# Reading an Arginine-Rich Groove: A Nanobody Against a SelB Winged-Helix Domain

How does a small binding surface grip a site crowded with positive charge? The target is the fourth winged-helix domain of elongation factor SelB from an unclassified Mycobacterium. Its site mixes arginines with small nonpolar patches and a lone glutamate, so a binder must answer charge in one place and greasy surface in the next. The binder is a nanobody, mutated step by step.

Every structure and outcome here is computed, not measured, and experiments could disagree.

Target sequence: MPQRLERHARRDVVLARPLPARVDKAVRAIEEWLAAEPFRAPEAAELADLKLGPRELAAAVRAGRLARIADGVVLGPDAFDRAADVLAKLPQPFTVSEARRALGTTRRVAVPLLERLDDRRVTRRAGDGTRTMV

Starting nanobody: QVQLVESGGGLVQAGGSLRLSCAASGSDGPIISMGWYRQAPGKQREVVATSTLQVYIYYADSVKGRFTISRDNDKNTVDLQMNNLKPEDTADYYCRATYFEDEDTLAYYWGQGTQVTVSS

Predicted starting complex, target first:
Amino acid sequence: MPQRLERHARRDVVLARPLPARVDKAVRAIEEWLAAEPFRAPEAAELADLKLGPRELAAAVRAGRLARIADGVVLGPDAFDRAADVLAKLPQPFTVSEARRALGTTRRVAVPLLERLDDRRVTRRAGDGTRTMV
Amino acid sequence: QVQLVESGGGLVQAGGSLRLSCAASGSDGPIISMGWYRQAPGKQREVVATSTLQVYIYYADSVKGRFTISRDNDKNTVDLQMNNLKPEDTADYYCRATYFEDEDTLAYYWGQGTQVTVSS
Repeated sequence: MPQRLERHARRDVVLARPLPARVDKAVRAIEEWLAAEPFRAPEAAELADLKLGPRELAAAVRAGRLARIADGVVLGPDAFDRAADVLAKLPQPFTVSEARRALGTTRRVAVPLLERLDDRRVTRRAGDGTRTMV
Repeated sequence: QVQLVESGGGLVQAGGSLRLSCAASGSDGPIISMGWYRQAPGKQREVVATSTLQVYIYYADSVKGRFTISRDNDKNTVDLQMNNLKPEDTADYYCRATYFEDEDTLAYYWGQGTQVTVSS
């Protein structure tokens, strides 16, 4: 076996480990509806119907299939980029309510999403709670 | 109380076209998304096409290039132009709308459905 095969295998893009078949099927269902409605995070009842508890969700996040926004709130892995595109079109500065409406979602999703965007320095939060794109 | 009314279904030969239309009434606020889903006998309901916030459009892979969704936010209508229809497109087609019920809650409404049959 050539030594380059060994180095190539070690330096290949590390693909996420496959999810168990049941979890993979459930995650694909979530991926499909997030493709249709990017900021409609599954509700607790919907996650329960899919039998996706904290362990299963953590596995999907580690696999790069979902992004955790807050406890019990998952979106697609491109959610931050999509949110940035939407929010950049708003008059600056904007409120949480204006962001929520532009994203087409609820406060349960919008608030933690904005907090994550602040942490990523995509948005800047002012003392009055309004935000501006950085 | 939001109501959705579909029209445009029917029987068509393979290769033909149909245009489905859905009108929403009774909304207290802007519609977040409108779209079309379908359910063939013995199968799960699946997404066909959706239009979210007017500028984001999604199509299922099985219909890309053949179906076109269009939305009129002034009339709260969404249409689905279905071209080059195939027997596997035979299904009940349902309109769905997503609304703000309040700032903490989304509401989801379905139409009654319209039957599309594509014969060989």

Residues are numbered sequentially along each chain, not by an antibody scheme. All mutations are in the binder. Each trial is compared with the parent, the best design so far.

## 1. Phe100→Tyr / Leu106→Arg

Problem: Both residues sit in CDR3. Can the loop take a hydroxyl at 100 and a positive charge at 106?

Solution: The pair ranks far worse than the parent, which stays. In the parent, Phe100 packs on target Arg100, Arg101, Gly104 and Thr105, while Leu106 packs on target Arg40, Thr105 and Thr106. The mutant has no reliable modelled pose. Arg106 would probably meet like charge at Arg40, but the two changes can't be separated.

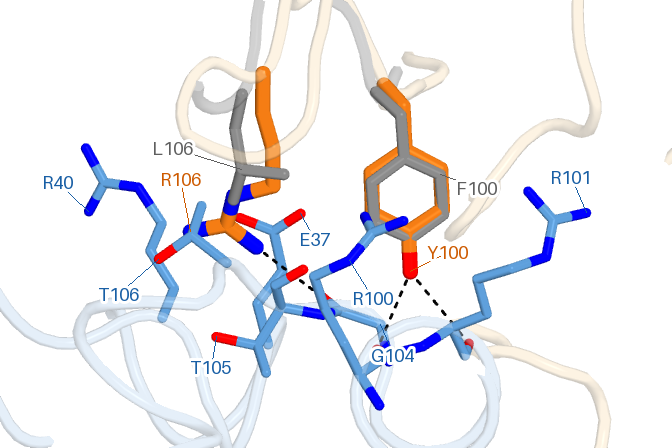
Phe100→Tyr and Leu106→Arg in close-up, old side chains gray, new ones orange, and target residues including Arg40, Arg100 and Arg101 blue. Dashes in these pictures mark polar contacts in a single prediction; the text follows the consensus of the predictions, so the two can differ.

## 2. Thr98→Ser

Problem: Thr98, also in CDR3, loses a methyl group and keeps its hydroxyl. Does the methyl matter?

Solution: Predicted affinity falls, and the parent is kept. Thr98 hydrogen-bonds to target Glu37 in the parent. Serine could in principle do the same, but its pose is too uncertain to show whether it does, so the contacts leave the loss unexplained.

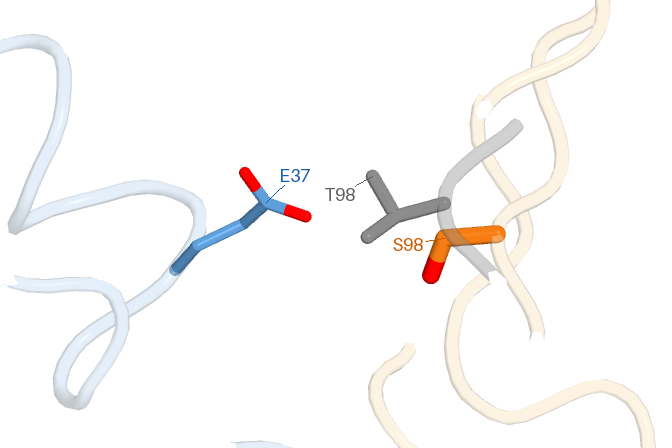
Thr98→Ser in close-up, with target Glu37.

## 3. Tyr108→Asp

Problem: Near the end of CDR3, a large aromatic gives way to a short acid. Is that a fair exchange?

Solution: The modelled interaction gets much stronger, and Asp108 enters the new parent. Tyr108 packed on target Arg40 and hydrogen-bonded to it; Asp108 forms a salt bridge with the same arginine. Opposite charge is the likely reason, and it outweighs the loss of Thr98's hydrogen bond to Glu37.

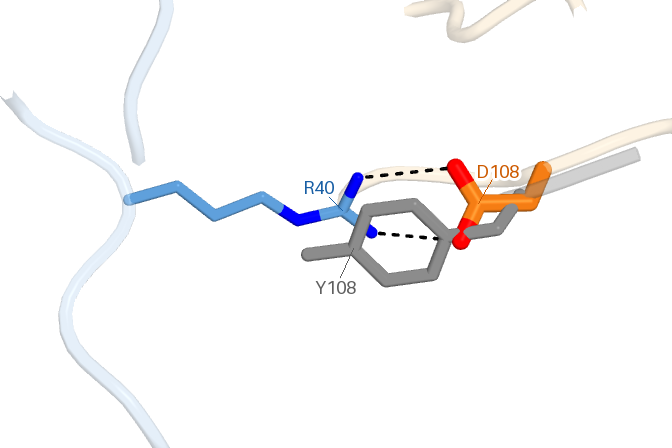
Tyr108→Asp in close-up, with target Arg40.

## 4. Ser33→Ile / Asp104→Glu

Problem: Ser33 in CDR1 becomes nonpolar, while Asp104 in CDR3 gains length but keeps its charge. What does the pair do?

Solution: A large predicted loss; the parent stands. Ser33 hydrogen-bonds to target Glu37, whereas Ile33 only grazes Glu37 and Gly104. Glu104 actually gains contacts, packing on target Arg107 and hydrogen-bonding to the backbone of Arg108. Losing a polar partner for Glu37 may therefore be the costlier change, though the pair leaves this unproven.

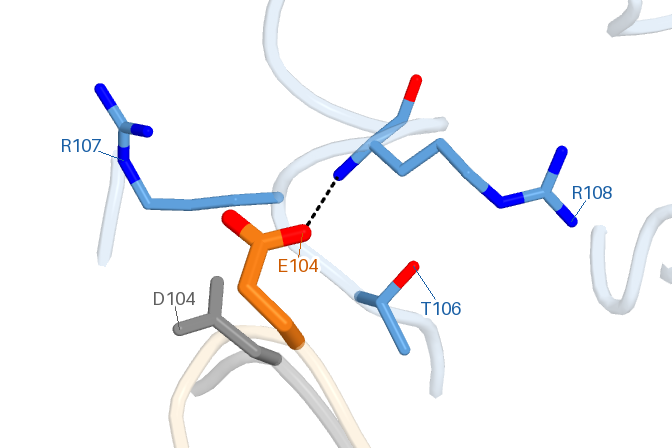
Asp104→Glu in close-up, with target Thr106, Arg107 and Arg108.

## 5. Ser33→Asp / Glu103→Thr

Problem: Now CDR1 gains a negative charge at 33 and CDR3 loses one at 103. Does moving the charge help?

Solution: It ranks far worse, and nothing is carried forward. In the parent, Ser33 hydrogen-bonds to target Glu37, while Glu103 packs on target Arg100 and Arg107 and shares a backbone-to-backbone hydrogen bond with Arg107. No dependable pose shows what replaces these. On charge alone, Asp33 would face an acid and Thr103 would abandon two arginines; either could hurt.

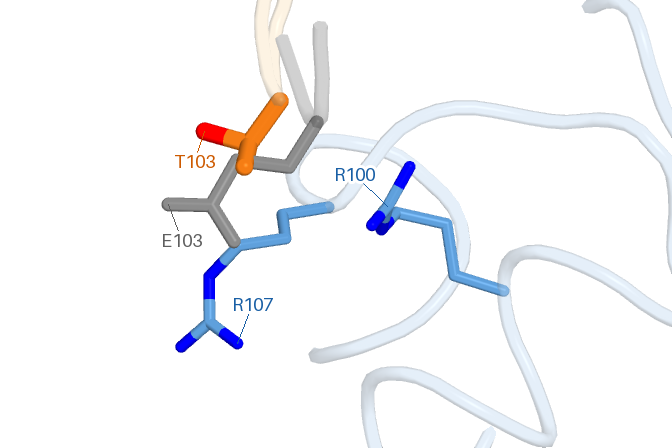
Glu103→Thr in close-up, with target Arg100 and Arg107.

## 6. Thr98→Val / Phe100→Tyr

Problem: In CDR3, one side chain loses a hydroxyl and another gains one. Do the changes register?

Solution: Hardly: the predicted affinity is about level, and the parent remains. Val98 brushes target Glu37 and Arg40 just as Thr98 did. Tyr100 keeps Phe100's packing on Arg101, trades Gly104 for Thr105, and adds hydrogen bonds to the backbone of Arg100 and Thr105. Meanwhile Glu103 loses its contacts with Arg107, so gains and losses may cancel.

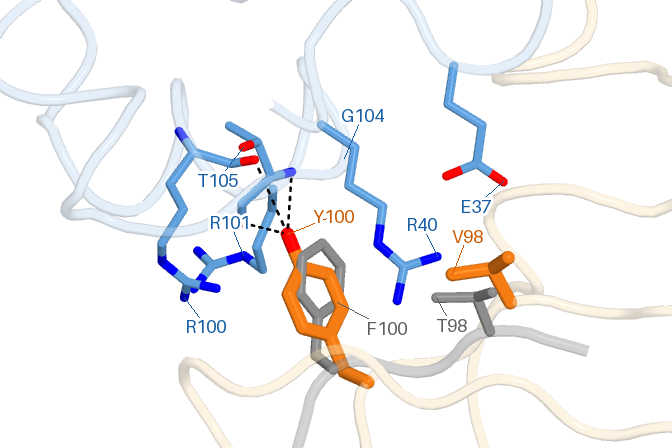
Thr98→Val and Phe100→Tyr in close-up, with target residues including Glu37, Arg40, Arg101 and Thr105.

## 7. Ile32→Asp / Leu53→Lys

Problem: Two nonpolar residues, one in CDR1 and one in CDR2, become charged. Will the site accept them?

Solution: The modelled interaction weakens greatly, so the parent is unchanged. Ile32 packs on target Gly104, but Asp32 makes only slight contact there and with Arg101. Leu53 packs on target Leu103; Lys53 finds no steady partner. Charge seems a poor substitute for nonpolar surface here, though the two effects are not isolated.

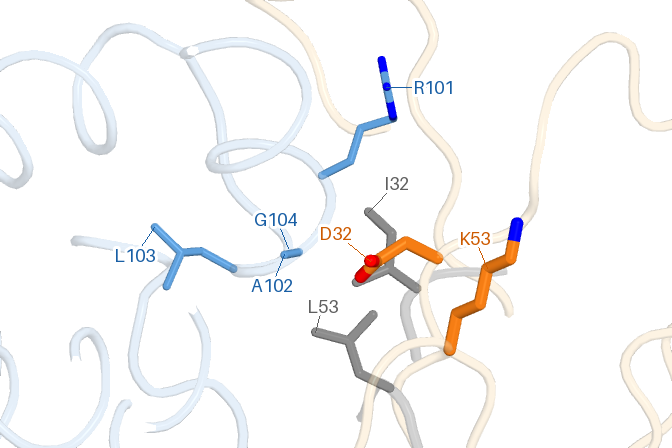
Ile32→Asp and Leu53→Lys in close-up, with target Arg101, Ala102, Leu103 and Gly104.

## 8. Ile32→Leu / Leu53→Val

Problem: The same two positions stay nonpolar but change shape. Is greasy character enough?

Solution: The design ranks worse, and the parent holds. Leu32 still packs on target Gly104. Val53 merely skims Arg101, Ala102 and Gly104, without Leu53's packing on Leu103. The shorter side chain may contribute, but the contacts give only a partial explanation.

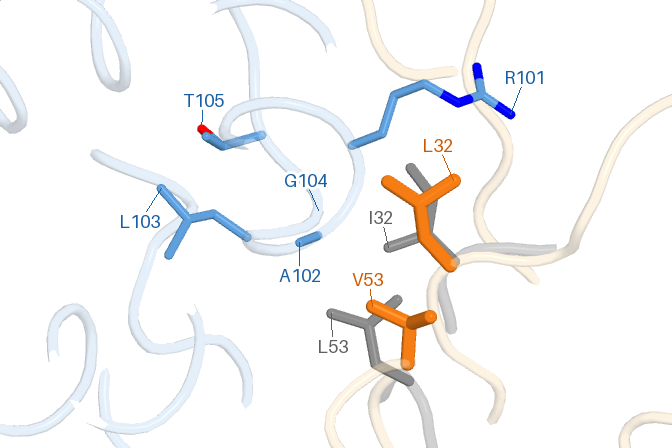
Ile32→Leu and Leu53→Val in close-up, with target residues including Leu103 and Gly104.

## 9. Pro30→Glu / Phe100→Tyr

Problem: CDR1 gains an acid at 30, alongside tyrosine at 100 in CDR3. Does an extra charge pay off near arginines?

Solution: There is no clear predicted change, and the parent stays. Glu30 forms a salt bridge with target Arg101, which Pro30 only brushed. Tyr100 hydrogen-bonds to the backbone of Arg100 and Thr105 and packs on Thr105, but gives up Phe100's packing on Arg101 and Gly104. The new contacts may simply offset the lost ones.

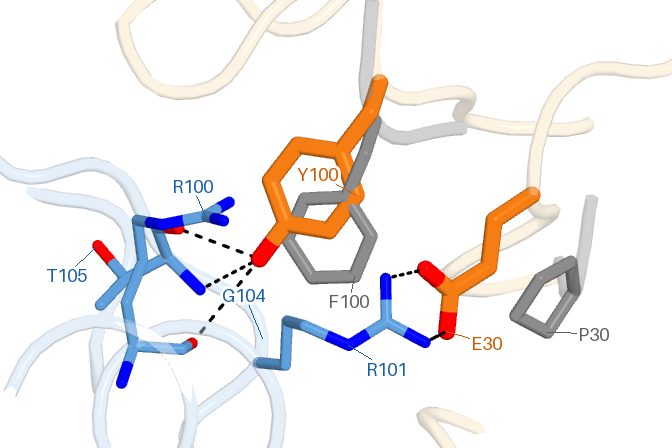
Pro30→Glu and Phe100→Tyr in close-up, with target Arg100, Arg101, Gly104 and Thr105.

## 10. Thr98→Ser

Problem: This mutation returns, now beside Asp108. Does the new setting change its effect?

Solution: It is again a predicted loss, and Thr98 stays. Thr98 touches target Glu37 and Arg40 only lightly, while Ser98 hydrogen-bonds to Arg40, so the listed contacts do not account for the drop. One possibility is the missing methyl group, which threonine and valine both carry.

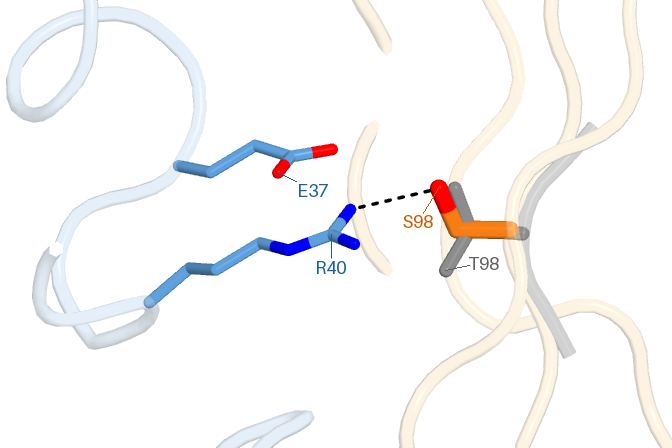
Thr98→Ser in close-up, with target Glu37 and Arg40.

## 11. Tyr58→Glu

Problem: An aromatic in CDR2 becomes an acid. Can a new charge pair replace a broad ring?

Solution: Predicted affinity falls sharply, and the parent is retained. Tyr58 packs on target Ala35 and Ala36; Glu58 instead makes a salt bridge with target Arg82. The nonpolar alanines probably suit a large aromatic better, and the salt bridge does not make up for losing it.

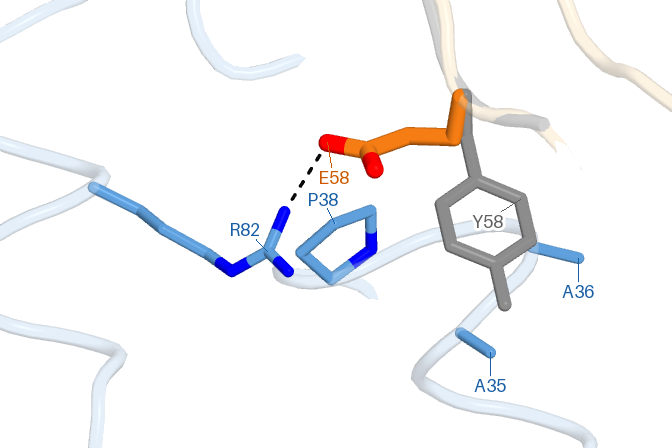
Tyr58→Glu in close-up, the old binder laid onto the new pose, with target Ala35, Ala36, Pro38 and Arg82.

## 12. Asp108→Ser

Problem: The acid in CDR3 becomes a small neutral residue. Is a hydrogen bond sufficient?

Solution: The mutant ranks far worse, leaving Asp108 in the parent. Asp108's salt bridge with target Arg40 becomes a hydrogen bond from Ser108 to the same residue. With only this position changed, the negative charge itself looks important.

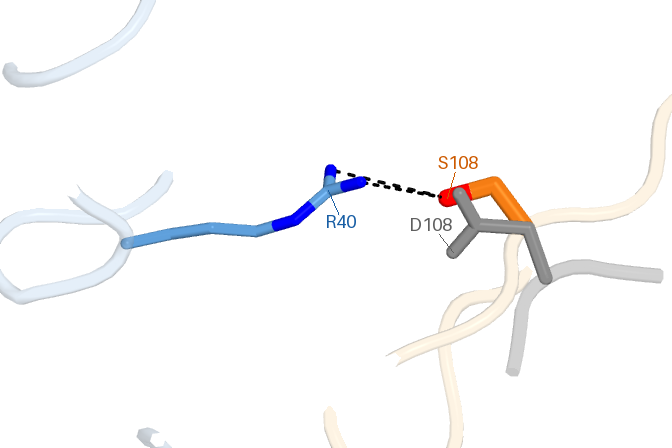
Asp108→Ser in close-up, with target Arg40.

## 13. Tyr56→Ile / Asp104→Tyr

Problem: CDR2 gives up an aromatic at 56 while CDR3 gains one at 104. Where does the balance fall?

Solution: This is a predicted gain, and both mutations join the parent. Tyr56 packed on target Val86; Ile56 packs on Pro38. Asp104 barely met Thr106 and Arg107, whereas Tyr104 packs on Arg107. Nearby, Gln54 now packs on Val86 and hydrogen-bonds to the backbone of Ala102 and Leu103. These added contacts fit the gain, but neither mutation can claim it alone.

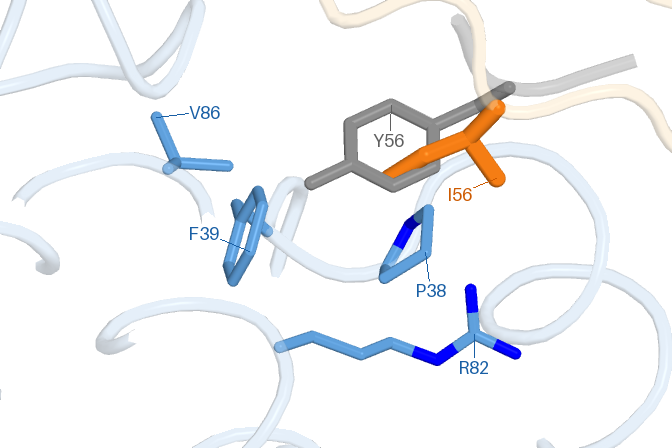
Tyr56→Ile in close-up, with target Pro38, Phe39, Arg82 and Val86.

## 14. Gln54→Leu

Problem: Gln54 in CDR2 becomes a nonpolar residue of similar size. Does its polar end matter?

Solution: The modelled interaction becomes far weaker, and Gln54 remains. Leu54 keeps the packing on target Val86 but loses the hydrogen bonds to the backbone of Ala102 and Leu103. Leucine's side chain cannot hydrogen-bond, which probably explains much of the loss.

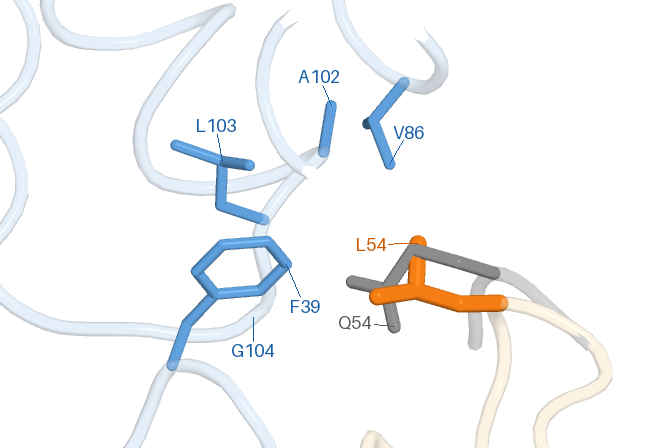
Gln54→Leu in close-up, with target residues including Val86, Ala102 and Leu103.

## 15. Ile32→Ala / Leu53→Gly

Problem: Positions 32 and 53 are trimmed back together. Does the interface need their bulk?

Solution: The trimmed design ranks better and becomes the parent. Ala32 touches target Gly104 more lightly than Ile32 did, and Gly53, like Leu53 in this parent, makes only slight contact. Elsewhere, Val55 now packs on Val86 and Lys89, and Val47 shifts from Glu32 to Ala36, while Gln54 loses its packing on Val86 and its side-chain hydrogen bond to Ala102's backbone. Smaller side chains may let neighbors settle closer, but the pair is not separated.

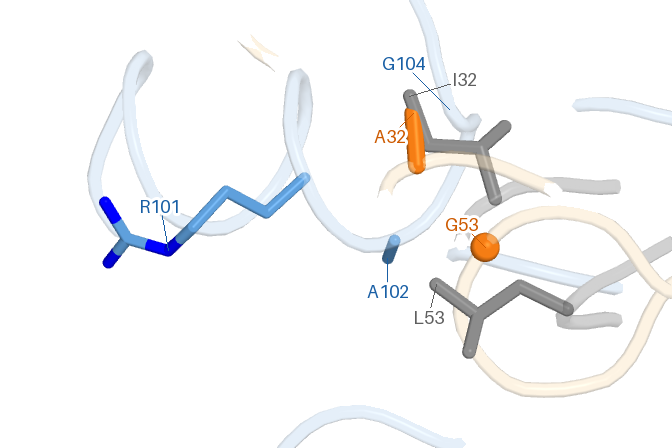
Ile32→Ala and Leu53→Gly in close-up, with target Arg101, Ala102 and Gly104.

## 16. Thr50→Gly / Phe100→Ala

Problem: Can trimming also work at Thr50 in CDR2 and Phe100 in CDR3?

Solution: Here it brings a large predicted loss, and the parent is unchanged. Thr50 hydrogen-bonds to the backbone of target Ala36, and Gly50 has no steady contact. Phe100 packs on Arg101 and Gly104; Ala100 only grazes Arg100, Arg101 and Thr105. Both side chains lose real contacts, so the blame cannot be divided.

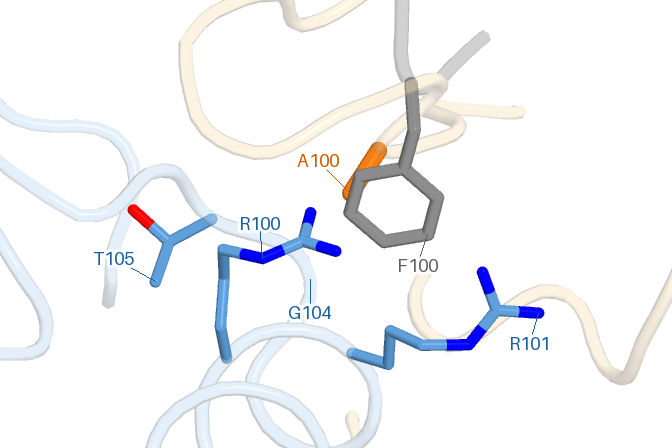
Phe100→Ala in close-up, with target Arg100, Arg101, Gly104 and Thr105.

## The best design

The overall best is the parent from trial 15, carrying Ile32→Ala, Leu53→Gly, Tyr56→Ile, Asp104→Tyr and Tyr108→Asp. It ranks far better than the starting nanobody, by prediction only.

Final nanobody: QVQLVESGGGLVQAGGSLRLSCAASGSDGPIASMGWYRQAPGKQREVVATSTGQVIIYYADSVKGRFTISRDNDKNTVDLQMNNLKPEDTADYYCRATYFEDEYTLADYWGQGTQVTVSS

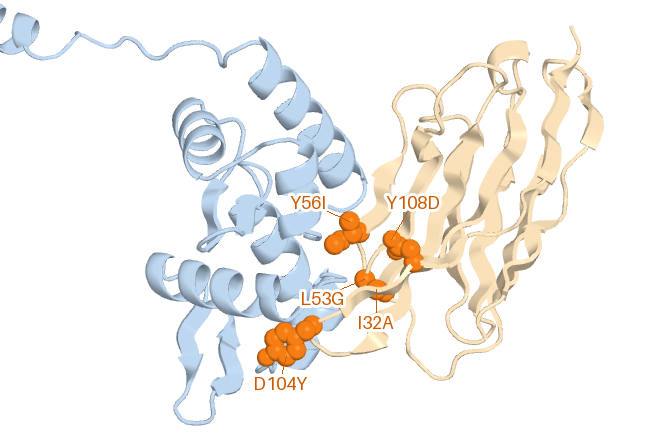
The whole final complex, target pale blue and binder pale orange, with side chains that differ from the start as orange spheres.

## What this target wants from a binder

The predictions favor an acid at 108, facing target Arg40: aspartate outranks both tyrosine and serine. Glutamate at 103, beside Arg100 and Arg107, also looks worth keeping, though its replacement was tested only in a pair. More negative charge is not automatically better, since Glu58 costs heavily despite its salt bridge.

Nonpolar patches call for matching surface. Tyr58 suits Ala35 and Ala36. Position 100 appears to want an aromatic: tyrosine is roughly neutral in two pairs, while alanine appears only in a poor one. Ile56 and Tyr104 are favored together, as are the small residues Ala32 and Gly53; charge at 32 and 53 is best avoided.

Polar side chains matter where they meet a partner. Gln54 is strongly preferred over leucine, and Thr98 over serine. Ser33 near Glu37 and Thr50 near Ala36 seem worth preserving, with the caution that their replacements always came with a second mutation. Finally, the predictions advise against adding positive charge beside the arginines: both such attempts rank far worse, though each was part of a pair.